Target, a ricin B lectin domain-containing protein from Rhizoctonia solani: MSTPSSGPYRISQPNDNLLTMQDNLVGSPISILTPTGNPEEQDWHLQNEGGSITLKNLKHNLYAGVEENNEPGAPVVGVAAPFKWKLKAAEPSKFLLYVDGADEPLYLDYSLLKAFPPRTALSPQPGTPWTLQRVE

Starting design, a 77-residue minibinder: MTEEQYKALARRVAQYADILIEKTGDPAEVDMKDNFYLTTRIDVEVEDDEIFITLEDEDGEEVFKYRYKDGELVQTN

Co-folded model of the target and the binder:
Amino acid sequence: MSTPSSGPYRISQPNDNLLTMQDNLVGSPISILTPTGNPEEQDWHLQNEGGSITLKNLKHNLYAGVEENNEPGAPVVGVAAPFKWKLKAAEPSKFLLYVDGADEPLYLDYSLLKAFPPRTALSPQPGTPWTLQRVE
Amino acid sequence: MTEEQYKALARRVAQYADILIEKTGDPAEVDMKDNFYLTTRIDVEVEDDEIFITLEDEDGEEVFKYRYKDGELVQTN
Repeated sequence: MSTPSSGPYRISQPNDNLLTMQDNLVGSPISILTPTGNPEEQDWHLQNEGGSITLKNLKHNLYAGVEENNEPGAPVVGVAAPFKWKLKAAEPSKFLLYVDGADEPLYLDYSLLKAFPPRTALSPQPGTPWTLQRVE
Repeated sequence: MTEEQYKALARRVAQYADILIEKTGDPAEVDMKDNFYLTTRIDVEVEDDEIFITLEDEDGEEVFKYRYKDGELVQTN
């Protein structure tokens, strides 16, 4: 019931900060940017898998995921294979996105690296829920 | 880049610095030196509850400086 239907979405933090894939290289960090004006790099196909979702960037056709073990601070990057995220509803259209770590759930959040543009990483703290806004 | 574009970038940098301060609880952990967005150099320094941002073009010929506090961004040069 809380899982959104399959389709294209923008995935955002407050102040119009969008989940963004800026290149097509496996392992490149997924960033958080205001609208760039570049078609589809900030649009994601969400595929509902029944108890999880996958997120595939519409421009680059890579998934948002983690290359190695799900650990605190692991960078979230473009990966070639589908990568499953779990959802926890916080409010209408607002969700925490998480994976199972070894000892605890780990959430999609801002990385704490002092780098611009901001990057994403797994965090043991839930952070601010993401707004999943259907495109079209 | 235009002056309006520099100001927009500075606002984004300032808002991100606020997020880092909130998450780390330590303003000293937030400074960024020699960071870049496209060809614009970005320097950030935090003092008390004010965020200071310097943006330079690739050649260092245009330099824009800002102060950010409580959602207000003010150019200082």

The site centers on a target loop running from Ser111 to Pro118, flanked by Asp109 and Tyr110 and by the target's Leu33 and Thr34. From the binder's first helix, Leu9, Arg12, Val13 and Tyr16 gather around target Phe116, joined by Asn35, Tyr37 and Ile42 from the binder's strands. Farther along the helix, Ile19, Leu20 and Lys23 cover the stretch from Asp109 to Leu112, while binder loop residues Glu29 and Met32 meet Lys114. Any residue numbered above 100 belongs to the target.

Every structure and outcome here reflects a computer model's picture of the interface, and none is measured in a laboratory. Each variant is made from the best design so far, called the parent, and is compared with it.

What does L20E, in the binder's first helix, do to the complex?

Result: Predicted affinity decreases sharply. Binder Leu20 rests against target Leu112, whereas with glutamate the model finds no reliable placement for the binder. A likely reason is that a carboxylate gives up water beside this nonpolar partner and receives little in return.

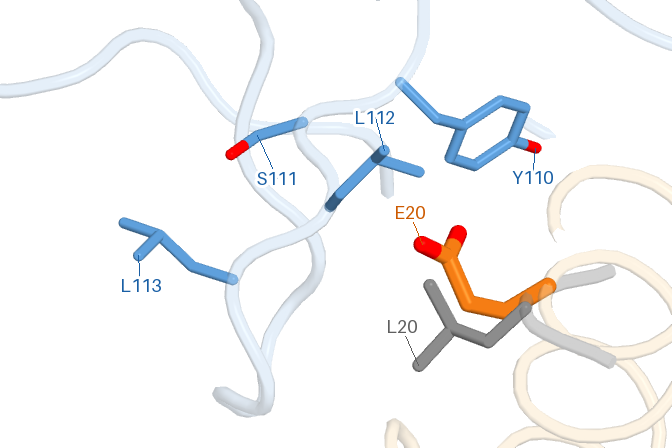
L20E is overlaid on the parent's pose near target Tyr110, Ser111, Leu112 and Leu113, with the old side chain gray, the new one orange and target residues blue. These views use one predicted model apiece and draw its polar contacts as dashes; some don't hold up in repeat predictions, and the text doesn't count them.

How does the helix respond to V13L, an exchange of one aliphatic residue for another?

Result: The substitution is predicted to be highly deleterious. Binder Val13 touches the ring of target Phe116, and the leucine variant has no well-defined binding mode. Leucine is longer and branches farther from the backbone, so it may not fit the space that valine occupies.

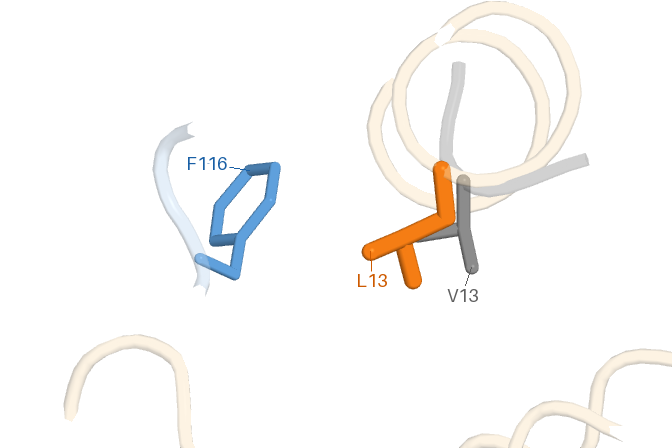
V13L is shown beside target Phe116.

What follows when T24F puts an aromatic ring farther along the same helix?

Result: Predicted binding is reduced. Binder Thr24 only grazes target Leu112, and with phenylalanine the arrangement of the complex becomes uncertain. The ring may crowd this edge of the site, though there are no dependable contacts to confirm that.

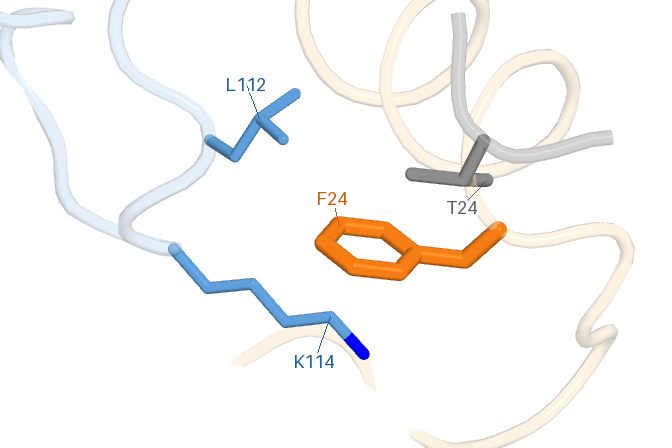
T24F appears with target Leu112 and Lys114.

What is the effect of Y16R, in the middle of the binder's contact surface?

Result: It is predicted to destabilize the complex severely. Binder Tyr16 lies against target Tyr110, Phe116 and Pro118 and forms hydrogen bonds to the backbone of Leu113 and Ala115. The arginine variant cannot be placed with confidence. Arginine can donate hydrogen bonds too, but its flexible, charged side chain is probably a poor match for surroundings that suit a ring.

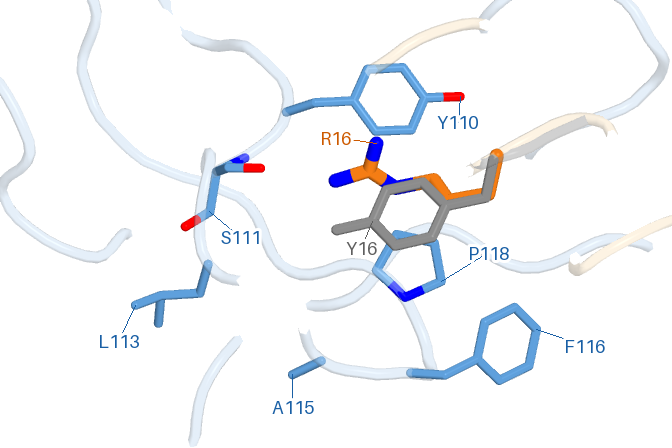
Y16R is superimposed on the parent's pose among target Tyr110, Leu113, Ala115, Phe116 and Pro118.

How does the design fare when R12Q removes a positive charge from the helix?

Result: Predicted affinity increases greatly, and this variant becomes the parent. Binder Arg12 touches target Thr34 and Phe116 and hydrogen-bonds to the threonine. Gln12 keeps these interactions and adds a hydrogen bond to that threonine's backbone, while binder Gln15 comes into contact with target Asn15. The shorter, neutral amide seems better suited to this spot and may let the helix settle more closely.

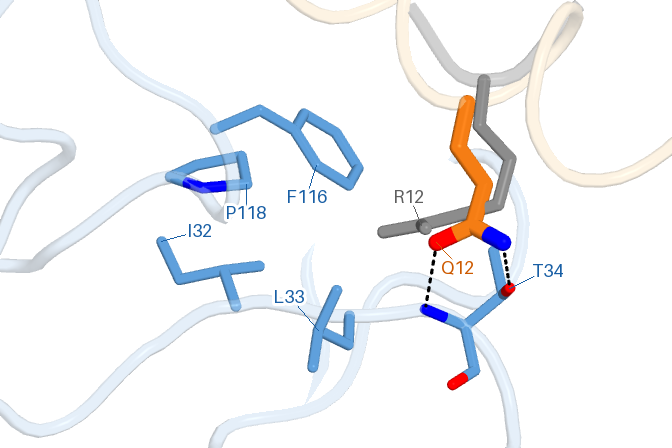
R12Q is drawn with target Ile32, Leu33, Thr34, Phe116 and Pro118.

What happens when Q15E adds a negative charge one helical turn away?

Result: The change is predicted to be neutral, and the parent keeps Gln15. Glutamate leans on target Asn15 just as glutamine does. The two side chains have nearly the same shape, and this contact appears indifferent to the added charge.

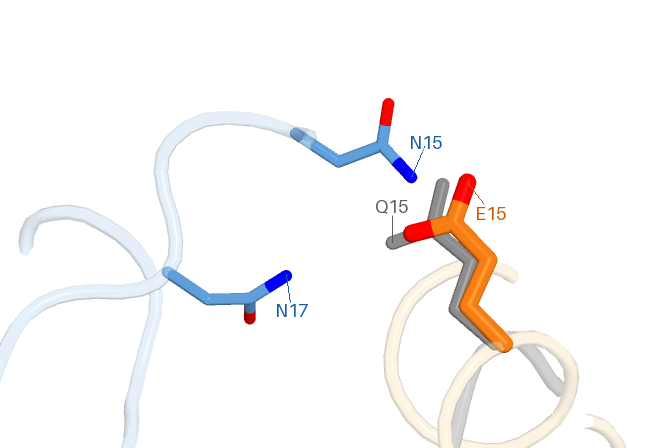
Binder substitution Q15E is shown near target Asn15 and Asn17.

What comes of N35Y, in the binder's first strand?

Result: It is predicted to be harmful. Binder Asn35 contacts target Ala115 and Phe116 and hydrogen-bonds to the Phe116 backbone. Tyrosine bonds to the backbone of Lys114 instead, and lies against Lys114 and Ala115. The new interactions apparently do not make up for losing hold of Phe116.

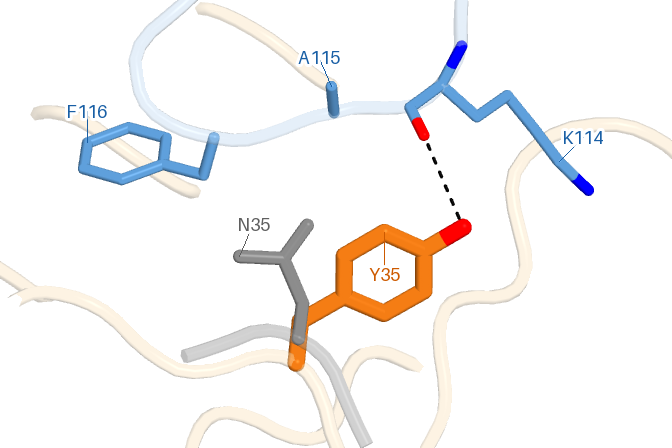
N35Y is pictured alongside target Lys114, Ala115 and Phe116.

How does helix position 20 take an aromatic side chain, as in L20Y?

Result: Predicted affinity decreases. Tyrosine preserves leucine's contact with target Leu112, hydrogen-bonds to its backbone and reaches Lys114, which also gains a hydrogen bond from the backbone of binder Asp31. However, binder Tyr16 loses a bond that it makes to the Ser111 backbone in the parent, and binder Asn35 parts from Ala115. The larger residue may shift its neighbors, so local gains can come at a cost elsewhere.

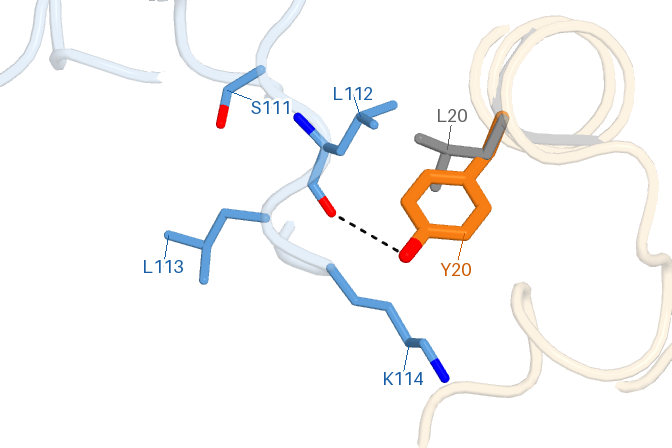
L20Y is shown with target Ser111, Leu112, Leu113 and Lys114.

What does shortening a helix amide with Q15N do?

Result: Predicted binding is essentially unchanged, so Gln15 stays. The binder's new asparagine only brushes target Asn15, where glutamine makes fuller contact. Together with Q15E, this suggests that the contact contributes little and is unlikely to be the main source of the gain from R12Q.

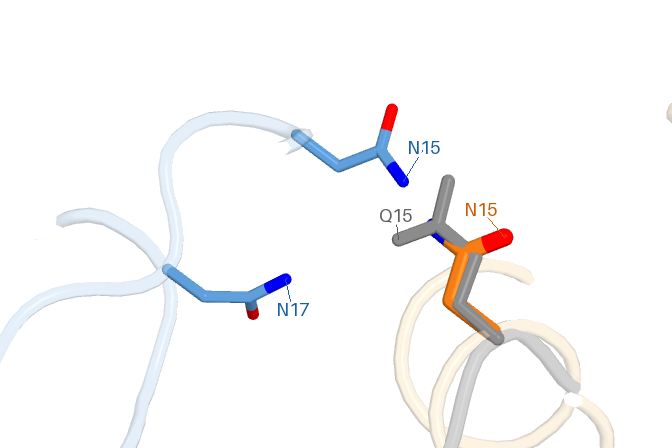
Binder substitution Q15N appears next to target Asn15 and Asn17.

And what does lengthening a strand amide with N35Q do?

Result: Predicted binding is improved, and the parent now carries R12Q/N35Q. Like asparagine, binder Gln35 touches target Ala115 and Phe116 and hydrogen-bonds to the Phe116 backbone. Elsewhere, binder Tyr16 gives up its bond to the Ser111 backbone. These contacts do not explain the gain, although the extra methylene might let the amide reach its partner with less strain.

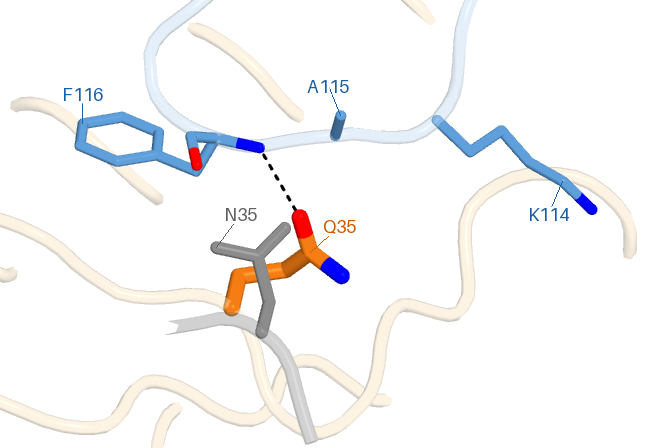
N35Q is drawn beside target Lys114, Ala115 and Phe116.

How does Q35S, a small polar residue at the same position, compare?

Result: The substitution is predicted to be deleterious. Serine retains the hydrogen bond to the target's Phe116 backbone but loses glutamine's close fit against Ala115 and Phe116. The bond from binder Tyr16 to Ser111 returns without rescuing the variant. Position 35 seems to need enough length to cover this part of the loop as well as bond to it.

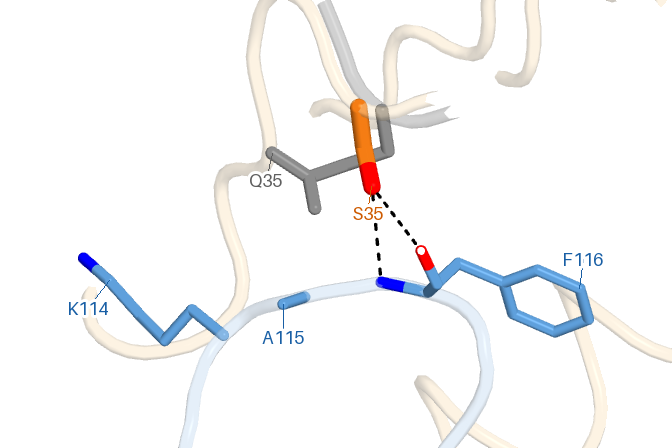
Q35S is seen with target Lys114, Ala115 and Phe116.

What happens at helix position 13 with V13I?

Result: It is predicted to be harmless, with no clear benefit, and the parent retains Val13. Isoleucine meets target Phe116 as valine does, and binder Tyr16 regains a contact with that ring which has lapsed in the current parent. Isoleucine and leucine are the same size, so their different outcomes point to shape. Branching at the beta carbon, shared by valine and isoleucine, appears to suit this space.

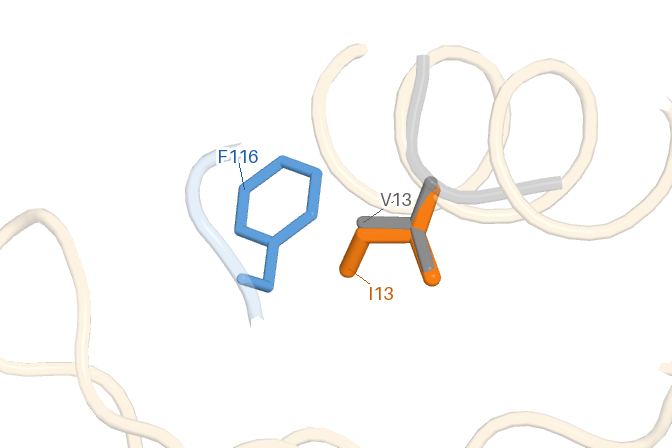
V13I is pictured next to target Phe116.

What is the consequence of M32Q, in the loop after the binder's first helix?

Result: Predicted affinity decreases. Binder Met32 lies across target Lys114 and Ala115, while glutamine contacts only Lys114. Binder Gln35 also loses its hydrogen bond to the Phe116 backbone, and binder Lys23 its contact with Tyr110, though Tyr16 bonds to Ser111 again. A polar amide is probably a poorer partner for alanine's methyl group than methionine's nonpolar tip.

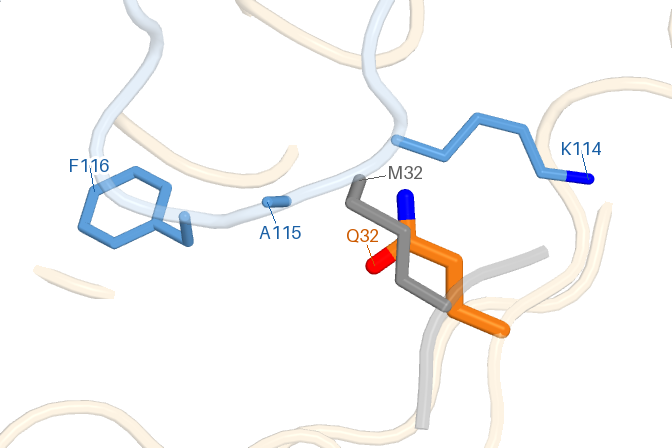
M32Q is shown near target Lys114, Ala115 and Phe116.

How does the complex respond to K23G, late in the helix?

Result: Predicted binding is greatly reduced. Binder Lys23 forms a salt bridge with target Asp109 and runs alongside Tyr110 and Leu112. With glycine, no trustworthy model of the complex emerges. Glycine removes both the charge and the hydrocarbon stem, and it also tends to loosen helices, so this variant cannot show which effect matters most.

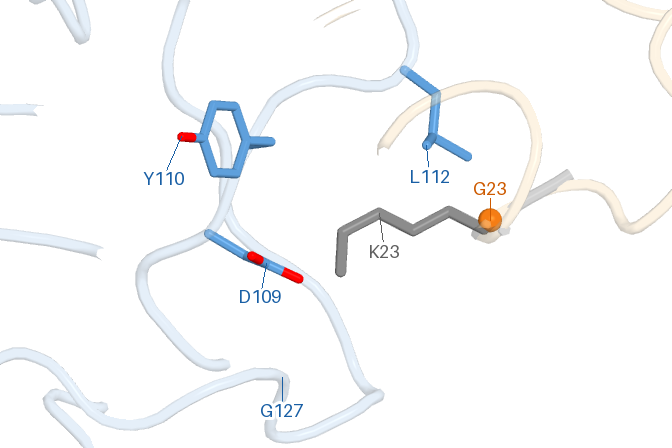
K23G is laid over the parent's pose with target Asp109, Tyr110, Leu112 and Gly127.

What does M32S, with its short side chain, do in the binder's loop?

Result: It is predicted to be very harmful. Serine keeps only a glancing contact with target Lys114 and none with Ala115, and binder Gln35 no longer nestles against Ala115 and Phe116. Hydrogen bonds gained from binder Tyr16 to Ser111 and from the binder's Asp31 backbone to Lys114 do not compensate. The order of methionine, then glutamine, then serine suggests that both reach and nonpolar character count here.

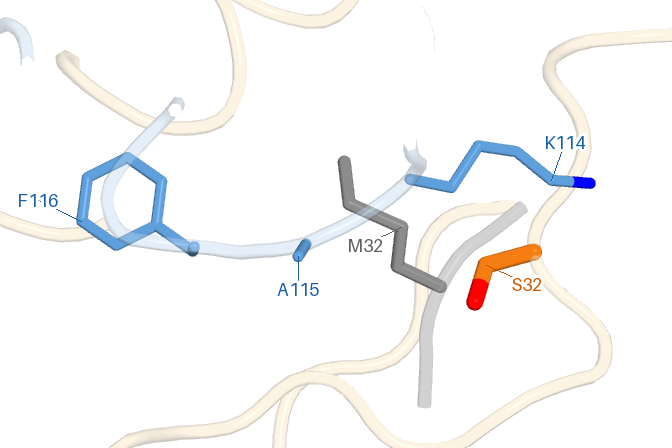
M32S appears beside target Lys114, Ala115 and Phe116.

What follows from L9W, early in the helix?

Result: Predicted affinity decreases steeply. Binder Leu9 helps enclose target Phe116, whereas tryptophan makes no consistent contact with the target, and binder Gln35 loses touch with Ala115. The indole is presumably too bulky for leucine's place, so its larger hydrophobic surface goes unused.

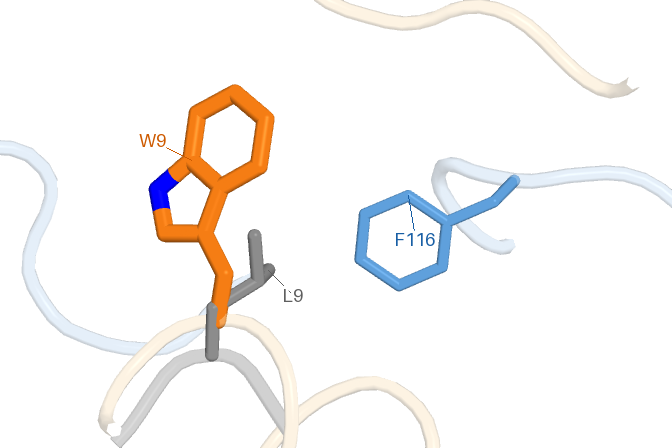
L9W is drawn with target Phe116.

What is the effect of T39G, in the loop between the binder's first two strands?

Result: The substitution is predicted to be beneficial, and it joins R12Q/N35Q in the parent. Neither threonine nor glycine makes lasting contact with the target. Binder Tyr16 recovers its contact with Phe116, but that also happens in the neutral V13I variant, so the contacts leave the gain unexplained. Glycine's backbone freedom may ease the turn and help position the adjoining strands.

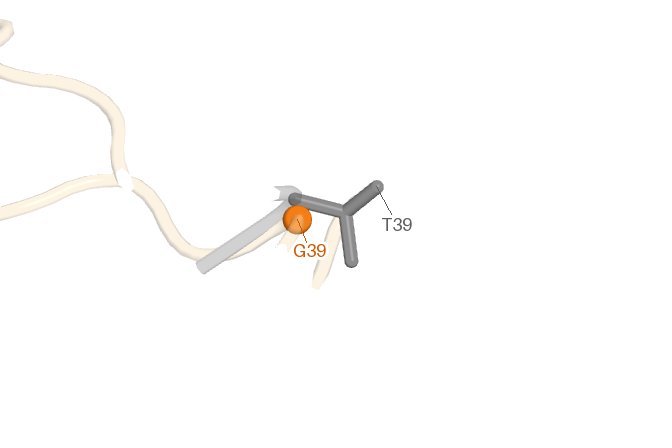
T39G is shown with no target residue near enough to be drawn.

How does helix position 16 take a smaller hydrophobic residue, as in Y16V?

Result: The change is predicted to destabilize the complex. Valine still touches target Phe116 and Pro118, but it lacks tyrosine's contact with Tyr110 and the hydrogen bonds to the Leu113 and Ala115 backbone. Read with Y16R, this suggests that a nonpolar residue does part of the job, while tyrosine's ring and hydroxyl together do more.

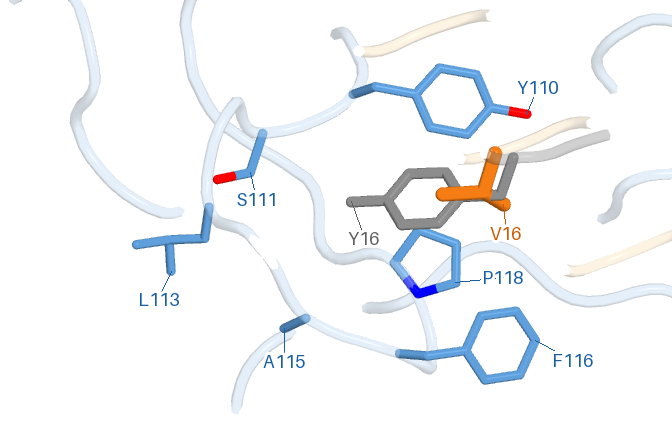
Y16V is pictured among target Tyr110, Leu113, Ala115, Phe116 and Pro118.

What does Y37S do in the binder's first strand?

Result: Predicted binding is strongly reduced. In the parent, binder Tyr37 spans target Leu33, Phe116 and Pro117, whereas serine reaches only Phe116. Hydrogen bonds to the target backbone also disappear, from binder Gln12 to target Thr34 and from binder Tyr16 to Ala115. The ring therefore seems both to cover a nonpolar patch and to steady the binder so that its helix can make those bonds.

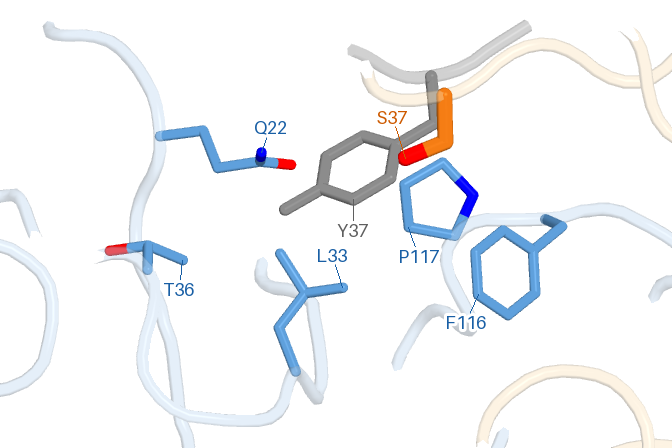
Y37S is shown with target Gln22, Leu33, Thr36, Phe116 and Pro117.

The best design overall is R12Q/N35Q/T39G, with a confidently modelled interface and predicted binding much improved over the start.

Final design: MTEEQYKALARQVAQYADILIEKTGDPAEVDMKDQFYLGTRIDVEVEDDEIFITLEDEDGEEVFKYRYKDGELVQTN

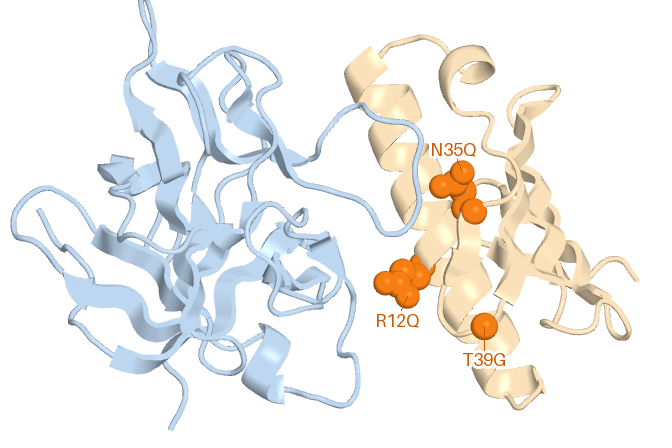
The whole final complex is shown with the target pale blue, the binder pale orange and the side chains that differ from the start as orange spheres.

Against this target, the predictions favor a binder that surrounds Phe116 with closely fitted side chains and hydrogen-bonds to the nearby target backbone. Tyrosines at binder positions 16 and 37 appear to carry much of the interface, the first reaching the backbone of the target loop and the second linking Phe116 to target Leu33 and Pro117. Glutamine is the preferred residue of those tried at binder position 12, where it bonds to target Thr34, and at position 35, where it both touches and bonds to Phe116. Around these, the predictions favor leucine at binder positions 9 and 20, valine or isoleucine at 13, methionine at 32, and lysine at 23 facing Asp109. Glycine is favored at loop position 39, away from the target, and position 15 accepts glutamine, glutamate or asparagine.

The predictions disfavor bulky aromatics at binder positions 9, 20, 24 and 35, leucine at 13, arginine at 12 or 16, glutamate at 20 and polar replacements at 32. They also weigh against trimming positions 16, 23, 32, 35 or 37 to small side chains, which give up much of the reach these positions use to cover the target.